# Reading a minibinder's interface with HyCI

The target is HyCI, the hydrogenase 3 maturation endopeptidase from Methanomicrobiales. The site is a largely helical surface where hydrophobic and charged side chains sit close together.

Target sequence: MHLLLGIGNDLLADDGIGCLVADRLHHPDWHSVIAGTVPENFTRLIRDLHPEILLLVDAAQLNLPPGSIRIIPQDRVADVGIGTHQLPLDALCDIVSPYCGRIIIIGIQPGVVEIGEEMTQPVTEAGETLISQITDGGYLSLPVFGSR

Starting minibinder, 88 residues: HPLSSEERFEERKAILPPVIERIYDLMRRLRRKYAGTEEPDPGEFSDALAVYLKWRYLHEDRGLSPADALNSEEFLRFADDHYRRKYQ

Predicted structure:
Amino acid sequence: MHLLLGIGNDLLADDGIGCLVADRLHHPDWHSVIAGTVPENFTRLIRDLHPEILLLVDAAQLNLPPGSIRIIPQDRVADVGIGTHQLPLDALCDIVSPYCGRIIIIGIQPGVVEIGEEMTQPVTEAGETLISQITDGGYLSLPVFGSR
Amino acid sequence: HPLSSEERFEERKAILPPVIERIYDLMRRLRRKYAGTEEPDPGEFSDALAVYLKWRYLHEDRGLSPADALNSEEFLRFADDHYRRKYQ
Repeated sequence: MHLLLGIGNDLLADDGIGCLVADRLHHPDWHSVIAGTVPENFTRLIRDLHPEILLLVDAAQLNLPPGSIRIIPQDRVADVGIGTHQLPLDALCDIVSPYCGRIIIIGIQPGVVEIGEEMTQPVTEAGETLISQITDGGYLSLPVFGSR
Repeated sequence: HPLSSEERFEERKAILPPVIERIYDLMRRLRRKYAGTEEPDPGEFSDALAVYLKWRYLHEDRGLSPADALNSEEFLRFADDHYRRKYQ
């Protein structure tokens, strides 16, 4: 069984992309949760479910065109400015890691991050592409942000 | 040679499961001590984060082994003081 947390602020246009993916993913192998700006509120759920895969989806500053999709190594989440939230996501992952088979973090490059603006078309299309890739398993082959 | 960021993360991941389990066990006992219940409250993650970061400091910055950090007086006193202040 797999768990997806959609992270981000859906009041801030493209910053809501994780929430959109969580909202629109429908697949029997996936439980999706709109975690919004408080993914830390779901740590008990993670501990109780023991997901084989925990997938975190959020907007990330990749310095790529809006709608670009990358797997983010856990030790690089601070480098991409993932989210505008104050949570140290690497520590969250450390704390829940004993209860997960794998943790995978996917970042989508936003274009517009402004209160009251609509999500942009490239980012919406990226979300739909990602949902398709989650459904067919293709997300595991997404390019990884950066290199060693 | 110092380890890359990714190599350091992989090393921590190999160590973390027993450490995290011990931290949650300690937190449960401290809730019983100071709050009269082992049940977590909405602040459970904030507590876990504070206690975990203290352990990480002792292990990574002060050089204690994972087990020595967990058993150290400095760590145990920090966790106890955290819960005492939380519940008075």

The binder's first two helices face the site. They gather hydrophobic side chains around target Ile95 and offer charged partners to target Arg47, Asp90 and Asp94. Each step mutates the parent sequence, meaning the best binder so far. All structures and binding outcomes here come from a prediction model, not from experiments.

## Step 1: P42D

Per the model, P42D probably boosts affinity greatly. Binder position 42 lies in a loop, and neither proline nor aspartate keeps steady contact with the target, so the contacts do not explain the gain. P42D is carried forward.

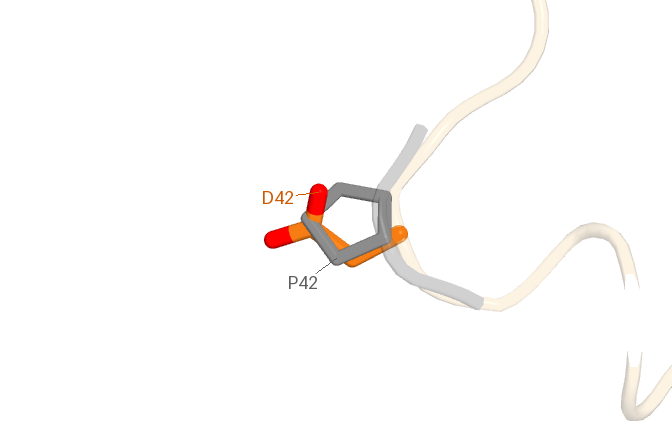
P42D has no target residue near enough to draw; close-ups show old side chains in gray, new ones in orange and target residues in blue. In every panel, a dashed line is a polar contact in that particular model; some don't hold up in repeat predictions, and the text doesn't count them.

## Step 2: I20V and E44D

In the I20V/E44D variant, predicted recognition is much poorer. On helix 1, Ile20 touches target Ile95 and Pro98, whereas valine reaches only Pro98. On helix 2, Asp44 loses the salt bridge Glu44 makes with target Arg47. Binder Leu49 also loses target Ile95. Both replacements are one carbon shorter, suggesting that reach matters, though either could be responsible. The parent stays.

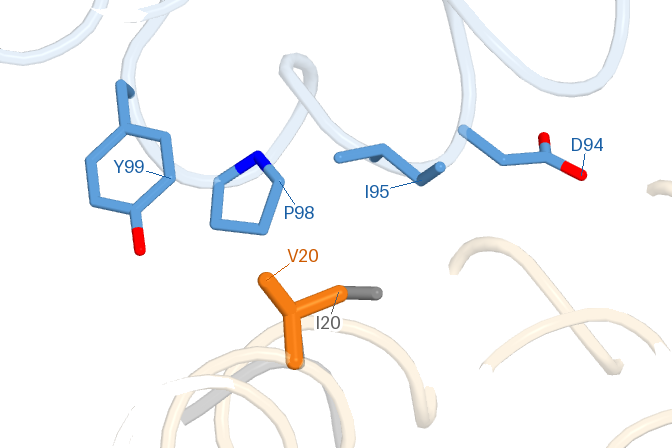
I20V beside target Asp94, Ile95, Pro98 and Tyr99.

## Step 3: R29E and V51I

Consider R29E with V51I. Relative to the parent sequence, predicted affinity is raised. Neither position 29 on helix 1 nor position 51 on helix 2 contacts the target steadily, before or after. The cause is unclear, and neither mutation can be credited alone. Both join the parent.

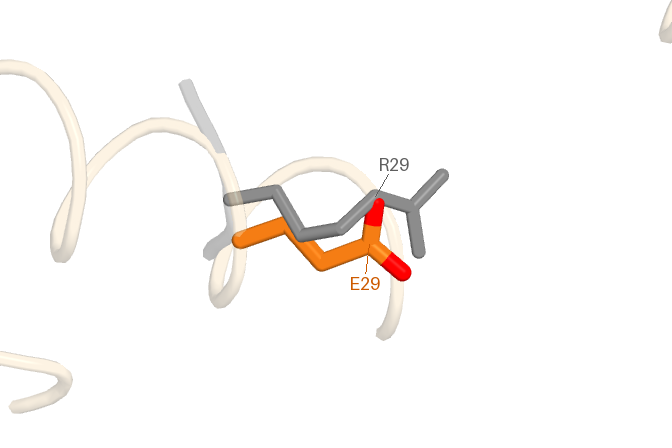
R29E, with no target residue in drawing range.

## Step 4: I20Y

Per the model, I20Y probably lowers affinity sharply. Binder Ile20 fits against target Ile95 and Pro98, but with tyrosine the binder cannot be placed reliably. The large ring may be too bulky for this space. The parent keeps isoleucine.

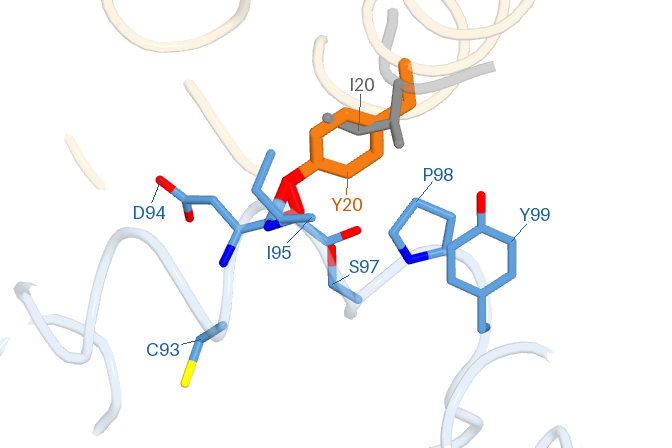
I20Y among target residues including Asp94, Ile95, Pro98 and Tyr99.

## Step 5: A67E

In the A67E variant, predicted recognition is essentially intact. Binder position 67, on helix 3, has no lasting target contact as either residue, which may be why the added charge is tolerated. The mutation is not kept.

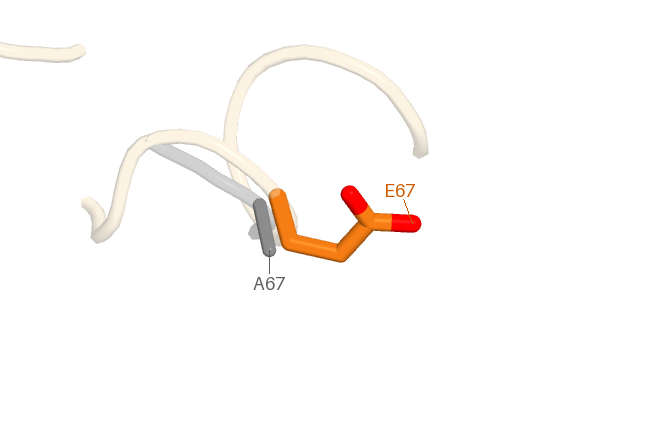
A67E, with no target residue close enough to show.

## Step 6: E44S and Y52W

Consider E44S with Y52W. Predicted affinity falls far below the parent's. Binder Glu44 now pairs with target Arg44 and Arg47, while Tyr52, also on helix 2, lies against target Ala91, Asp94 and Ile95 and hydrogen-bonds to Asp94. Serine removes the charge and tryptophan the hydroxyl, and either loss could explain why no reliable binding arrangement emerges. Both are discarded.

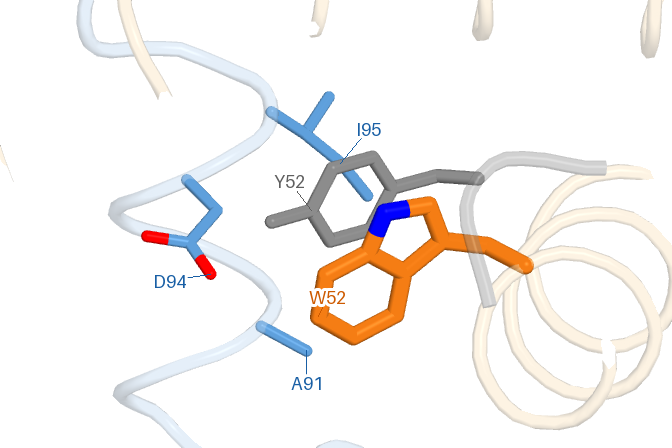
Y52W beside target Ala91, Asp94 and Ile95.

## Step 7: L16Y and I20W

Per the model, L16Y with I20W probably weakens binding greatly. In the parent, Leu16 rests on target Asp94, one turn of helix 1 from Ile20 and its target partners Ile95 and Pro98. The variant's position is uncertain, plausibly because two large rings crowd this face. The parent stands.

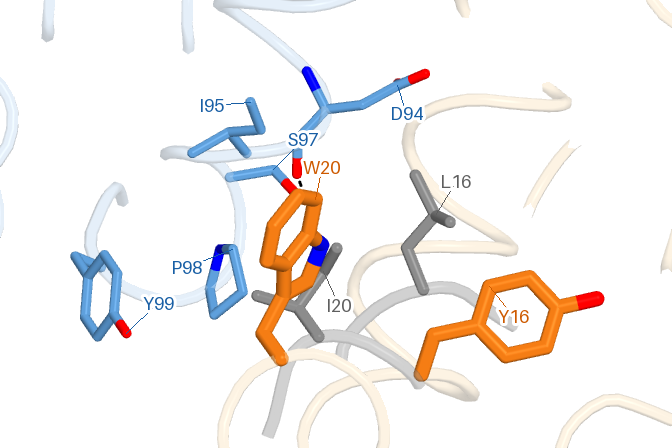
I20W and L16Y near target Asp94, Ile95, Ser97, Pro98 and Tyr99.

## Step 8: P17N and Y52V

In the P17N/Y52V variant, predicted recognition is much poorer. Binder Pro17, on helix 1, meets target Pro98, and asparagine makes that spot polar. Valine lacks the ring and hydroxyl that Tyr52 presents to target Ala91, Asp94 and Ile95. The model finds no dependable complex, and the two effects cannot be separated. Neither mutation is kept.

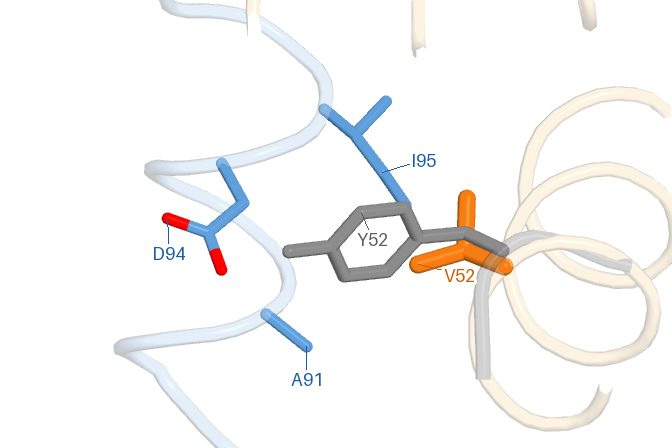
Y52V next to target Ala91, Asp94 and Ile95.

## Step 9: P17G and I20T

Consider P17G with I20T. Predicted affinity is greatly lowered. Gly17 only grazes target Pro98, while Thr20 retains the contacts with target Ile95 and Pro98. Binder Phe9 even gains target Ser97 and Ile103, and binder Lys13 gains Pro98. More contacts need not mean a better design: glycine may loosen the helix, and threonine brings a hydroxyl to a hydrophobic patch. The parent stays.

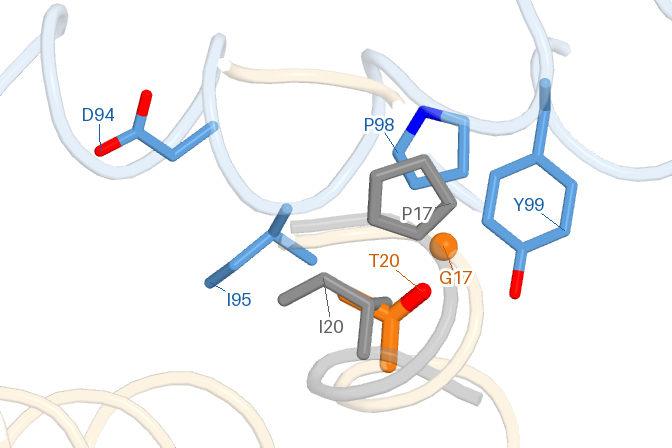
I20T and P17G with target Asp94, Ile95, Pro98 and Tyr99.

## Step 10: L16M and F45W

Per the model, L16M with F45W probably reduces affinity sharply. Met16 still touches target Asp94, and Trp45 on helix 2 keeps phenylalanine's target neighbors: Glu40, Thr43, Leu87, Leu92 and Ile95. Elsewhere, binder Ile20 gains target Asp94, but Leu49 loses target Pro88 and Arg56 loses its salt bridge to Asp94. The larger ring might displace helix 2, though methionine could also contribute. Both are dropped.

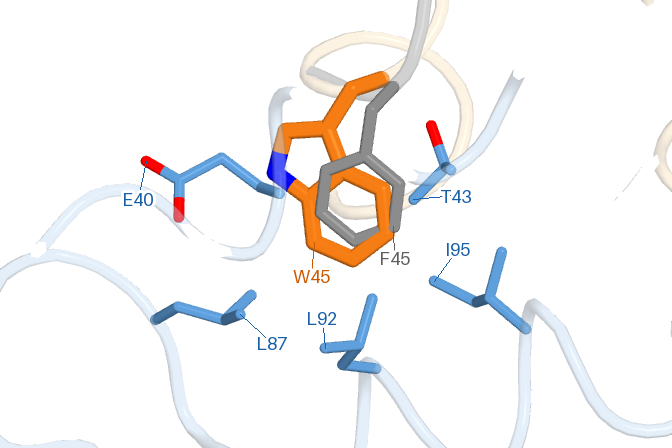
F45W amid target Glu40, Thr43, Leu87, Leu92 and Ile95.

## Step 11: R12H and A48W

In the R12H/A48W variant, predicted recognition is far weaker. Arg12 on helix 1 forms a salt bridge with target Asp94, which the shorter, mostly neutral histidine is poorly suited to replace. Ala48 on helix 2 just brushes target Ile95, where tryptophan may not fit. Either could explain why the binder has no clear placement. The parent is unchanged.

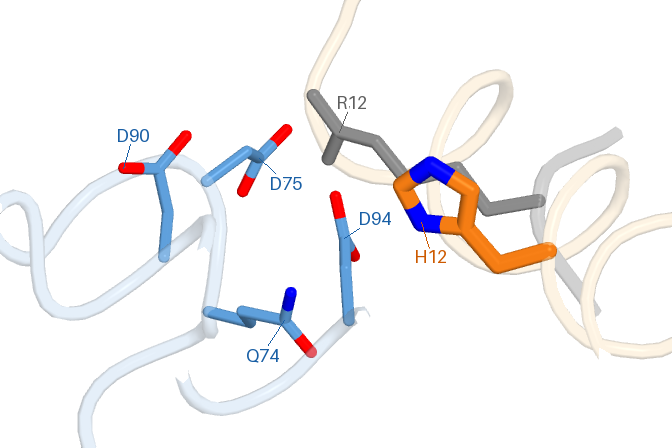
R12H laid onto the earlier design's pose, with target Gln74, Asp75, Asp90 and Asp94.

## Step 12: P17A

Consider P17A. Predicted affinity is neither clearly raised nor lowered. Alanine preserves the contact with target Pro98, so a small nonpolar side chain seems sufficient. Binder Phe9 gains target Ser97 and Ile103, and Lys13 gains Ser97, while binder Tyr24 loses target Ile95. The parent keeps proline.

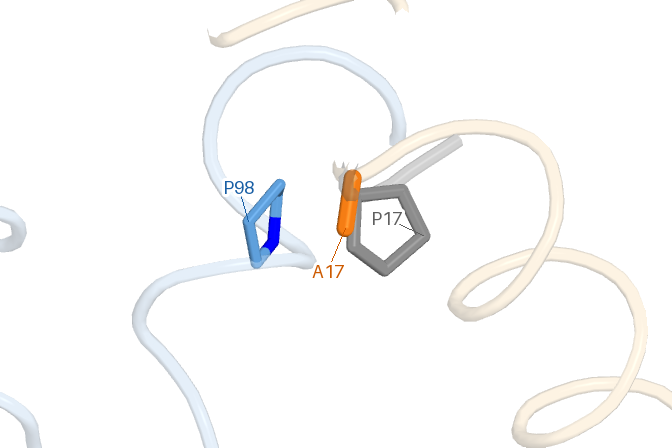
P17A opposite target Pro98.

## Step 13: L16E

Per the model, L16E probably cuts affinity greatly. Leucine lies against target Asp94, but glutamate makes no steady contact, plausibly because the two negative charges repel. The binder shifts: its Arg12 loses the Asp94 salt bridge, Pro17 leaves target Pro98 and Tyr24 leaves target Arg47. A new hydrogen bond from Tyr24 to the target's Ile95 backbone and a contact between binder Leu49 and target Leu87 do not compensate. Leucine stays.

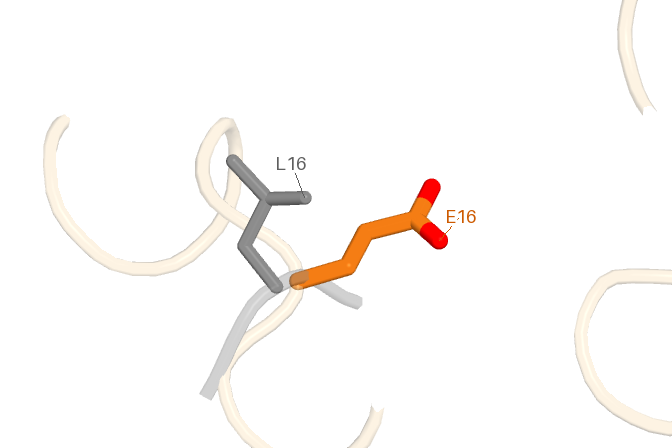
L16E with the old binder laid onto the new pose and no target residue near enough to draw.

## Step 14: Y24L and E44V

In the Y24L/E44V variant, predicted recognition is much poorer. Tyr24 on helix 1 lies against target Arg47 and Ile95, and Glu44 pairs with target Arg44 and Arg47. Both mutations thus alter partners of Arg47, removing an aromatic ring and a negative charge. No trustworthy complex results, and neither mutation is retained.

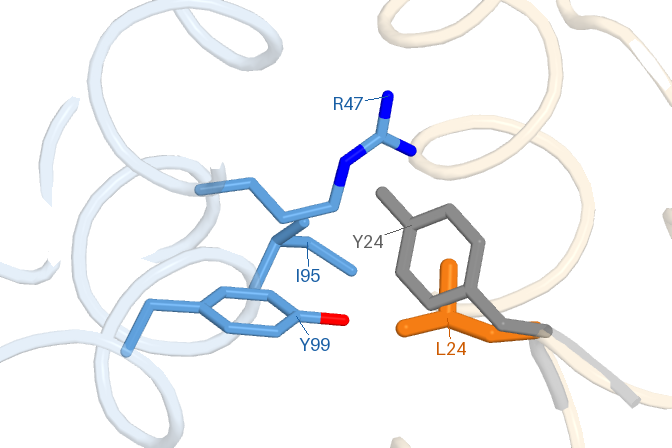
Y24L near target Arg47, Ile95 and Tyr99.

## Step 15: Y24R

Consider Y24R. Relative to the parent sequence, predicted affinity is sharply lowered. Tyrosine's flat ring suits target Arg47 and Ile95, whereas arginine leaves the binding arrangement unresolved. Losing the ring is a possible cause shared with step 14, and here repulsion from Arg47 may add to it. Tyrosine remains.

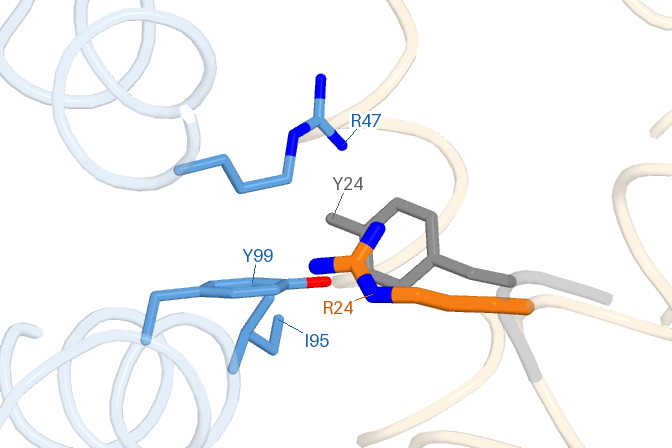
Y24R alongside target Arg47, Ile95 and Tyr99.

## Step 16: I20E and F45I

Per the model, I20E with F45I probably lowers affinity greatly. Glutamate puts a charge where binder Ile20 meets target Ile95 and Pro98. Isoleucine may be too small to span Phe45's pocket, which includes target Leu87, Leu92 and Ile95. The binder cannot be positioned with confidence, and the parent stays.

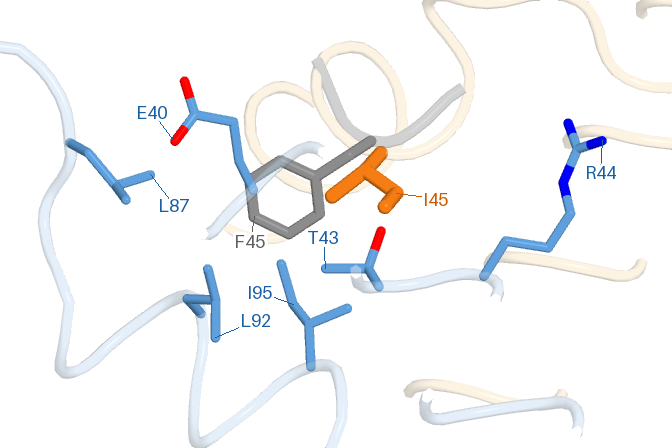
F45I laid onto the earlier design's pose, with target Glu40, Thr43, Arg44, Leu87, Leu92 and Ile95.

## Step 17: E6N and P17A

In the E6N/P17A variant, predicted recognition is better. On helix 1, the parent's Glu6 has no steady contact, while Asn6 lightly touches target Arg102. Ala17 stays against target Pro98, binder Phe9 gains target Ser97 and Ile103, and Lys13 gains Ser97. P17A alone makes those same gains without improvement in step 12. That points to E6N, at least alongside Ala17, though its faint contact explains little. Both are kept.

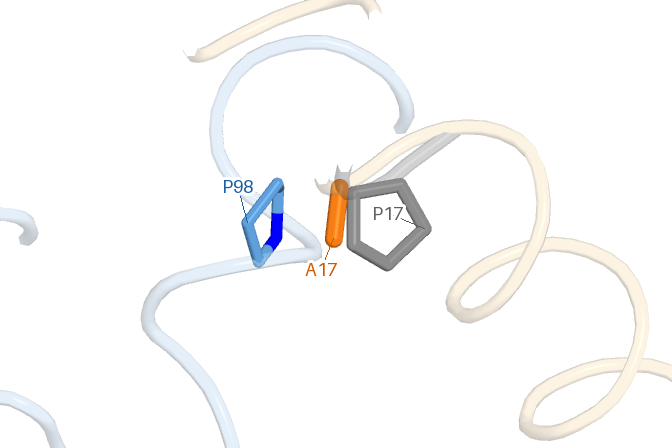
P17A facing target Pro98.

## The final design

The best design carries E6N, P17A, R29E, P42D and V51I. It is predicted to bind far better than the start, with a confidently modelled interface.

Final sequence: HPLSSNERFEERKAILAPVIERIYDLMRELRRKYAGTEEPDDGEFSDALAIYLKWRYLHEDRGLSPADALNSEEFLRFADDHYRRKYQ

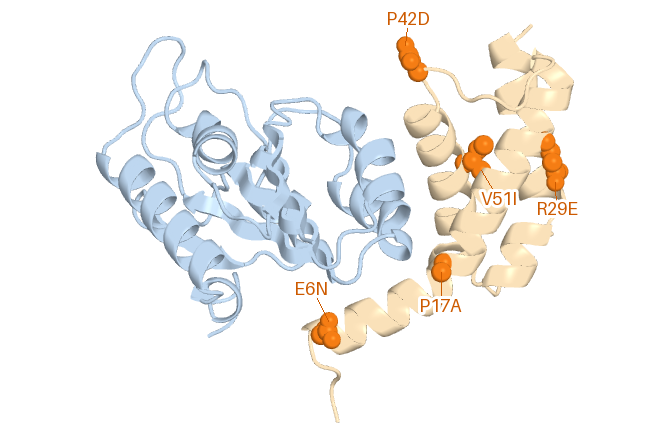
The final complex, with the target in pale blue, the binder in pale orange and side chains that differ from the start as orange spheres.

## What this target wants

The predictions favor a hydrophobic cluster around target Ile95, built from binder Ile20, Tyr24, Phe45, Leu49 and Tyr52. Every replacement tried at positions 20, 24, 45 and 52 belongs to a much poorer variant, though most come paired with another mutation. The favored side chains are isoleucine at 20, phenylalanine at 45 and tyrosine at 24 and 52. Nearby, position 16 suits leucine and position 17 a small nonpolar residue, while Phe9 and Lys13 extend the interface around target Ser97.

Around this cluster, the favored charges complement the target: binder Arg12 meets Asp94, Arg56 meets Asp90 and Asp94, and Glu44 meets Arg44 and Arg47. The predictions argue against extra bulk at position 20, an acid at 16, a positive charge at 24 and shortening the salt-bridging side chains. They favor preserving the central contacts and exploring outside them, where the predicted gains arise for reasons the contacts leave largely unexplained.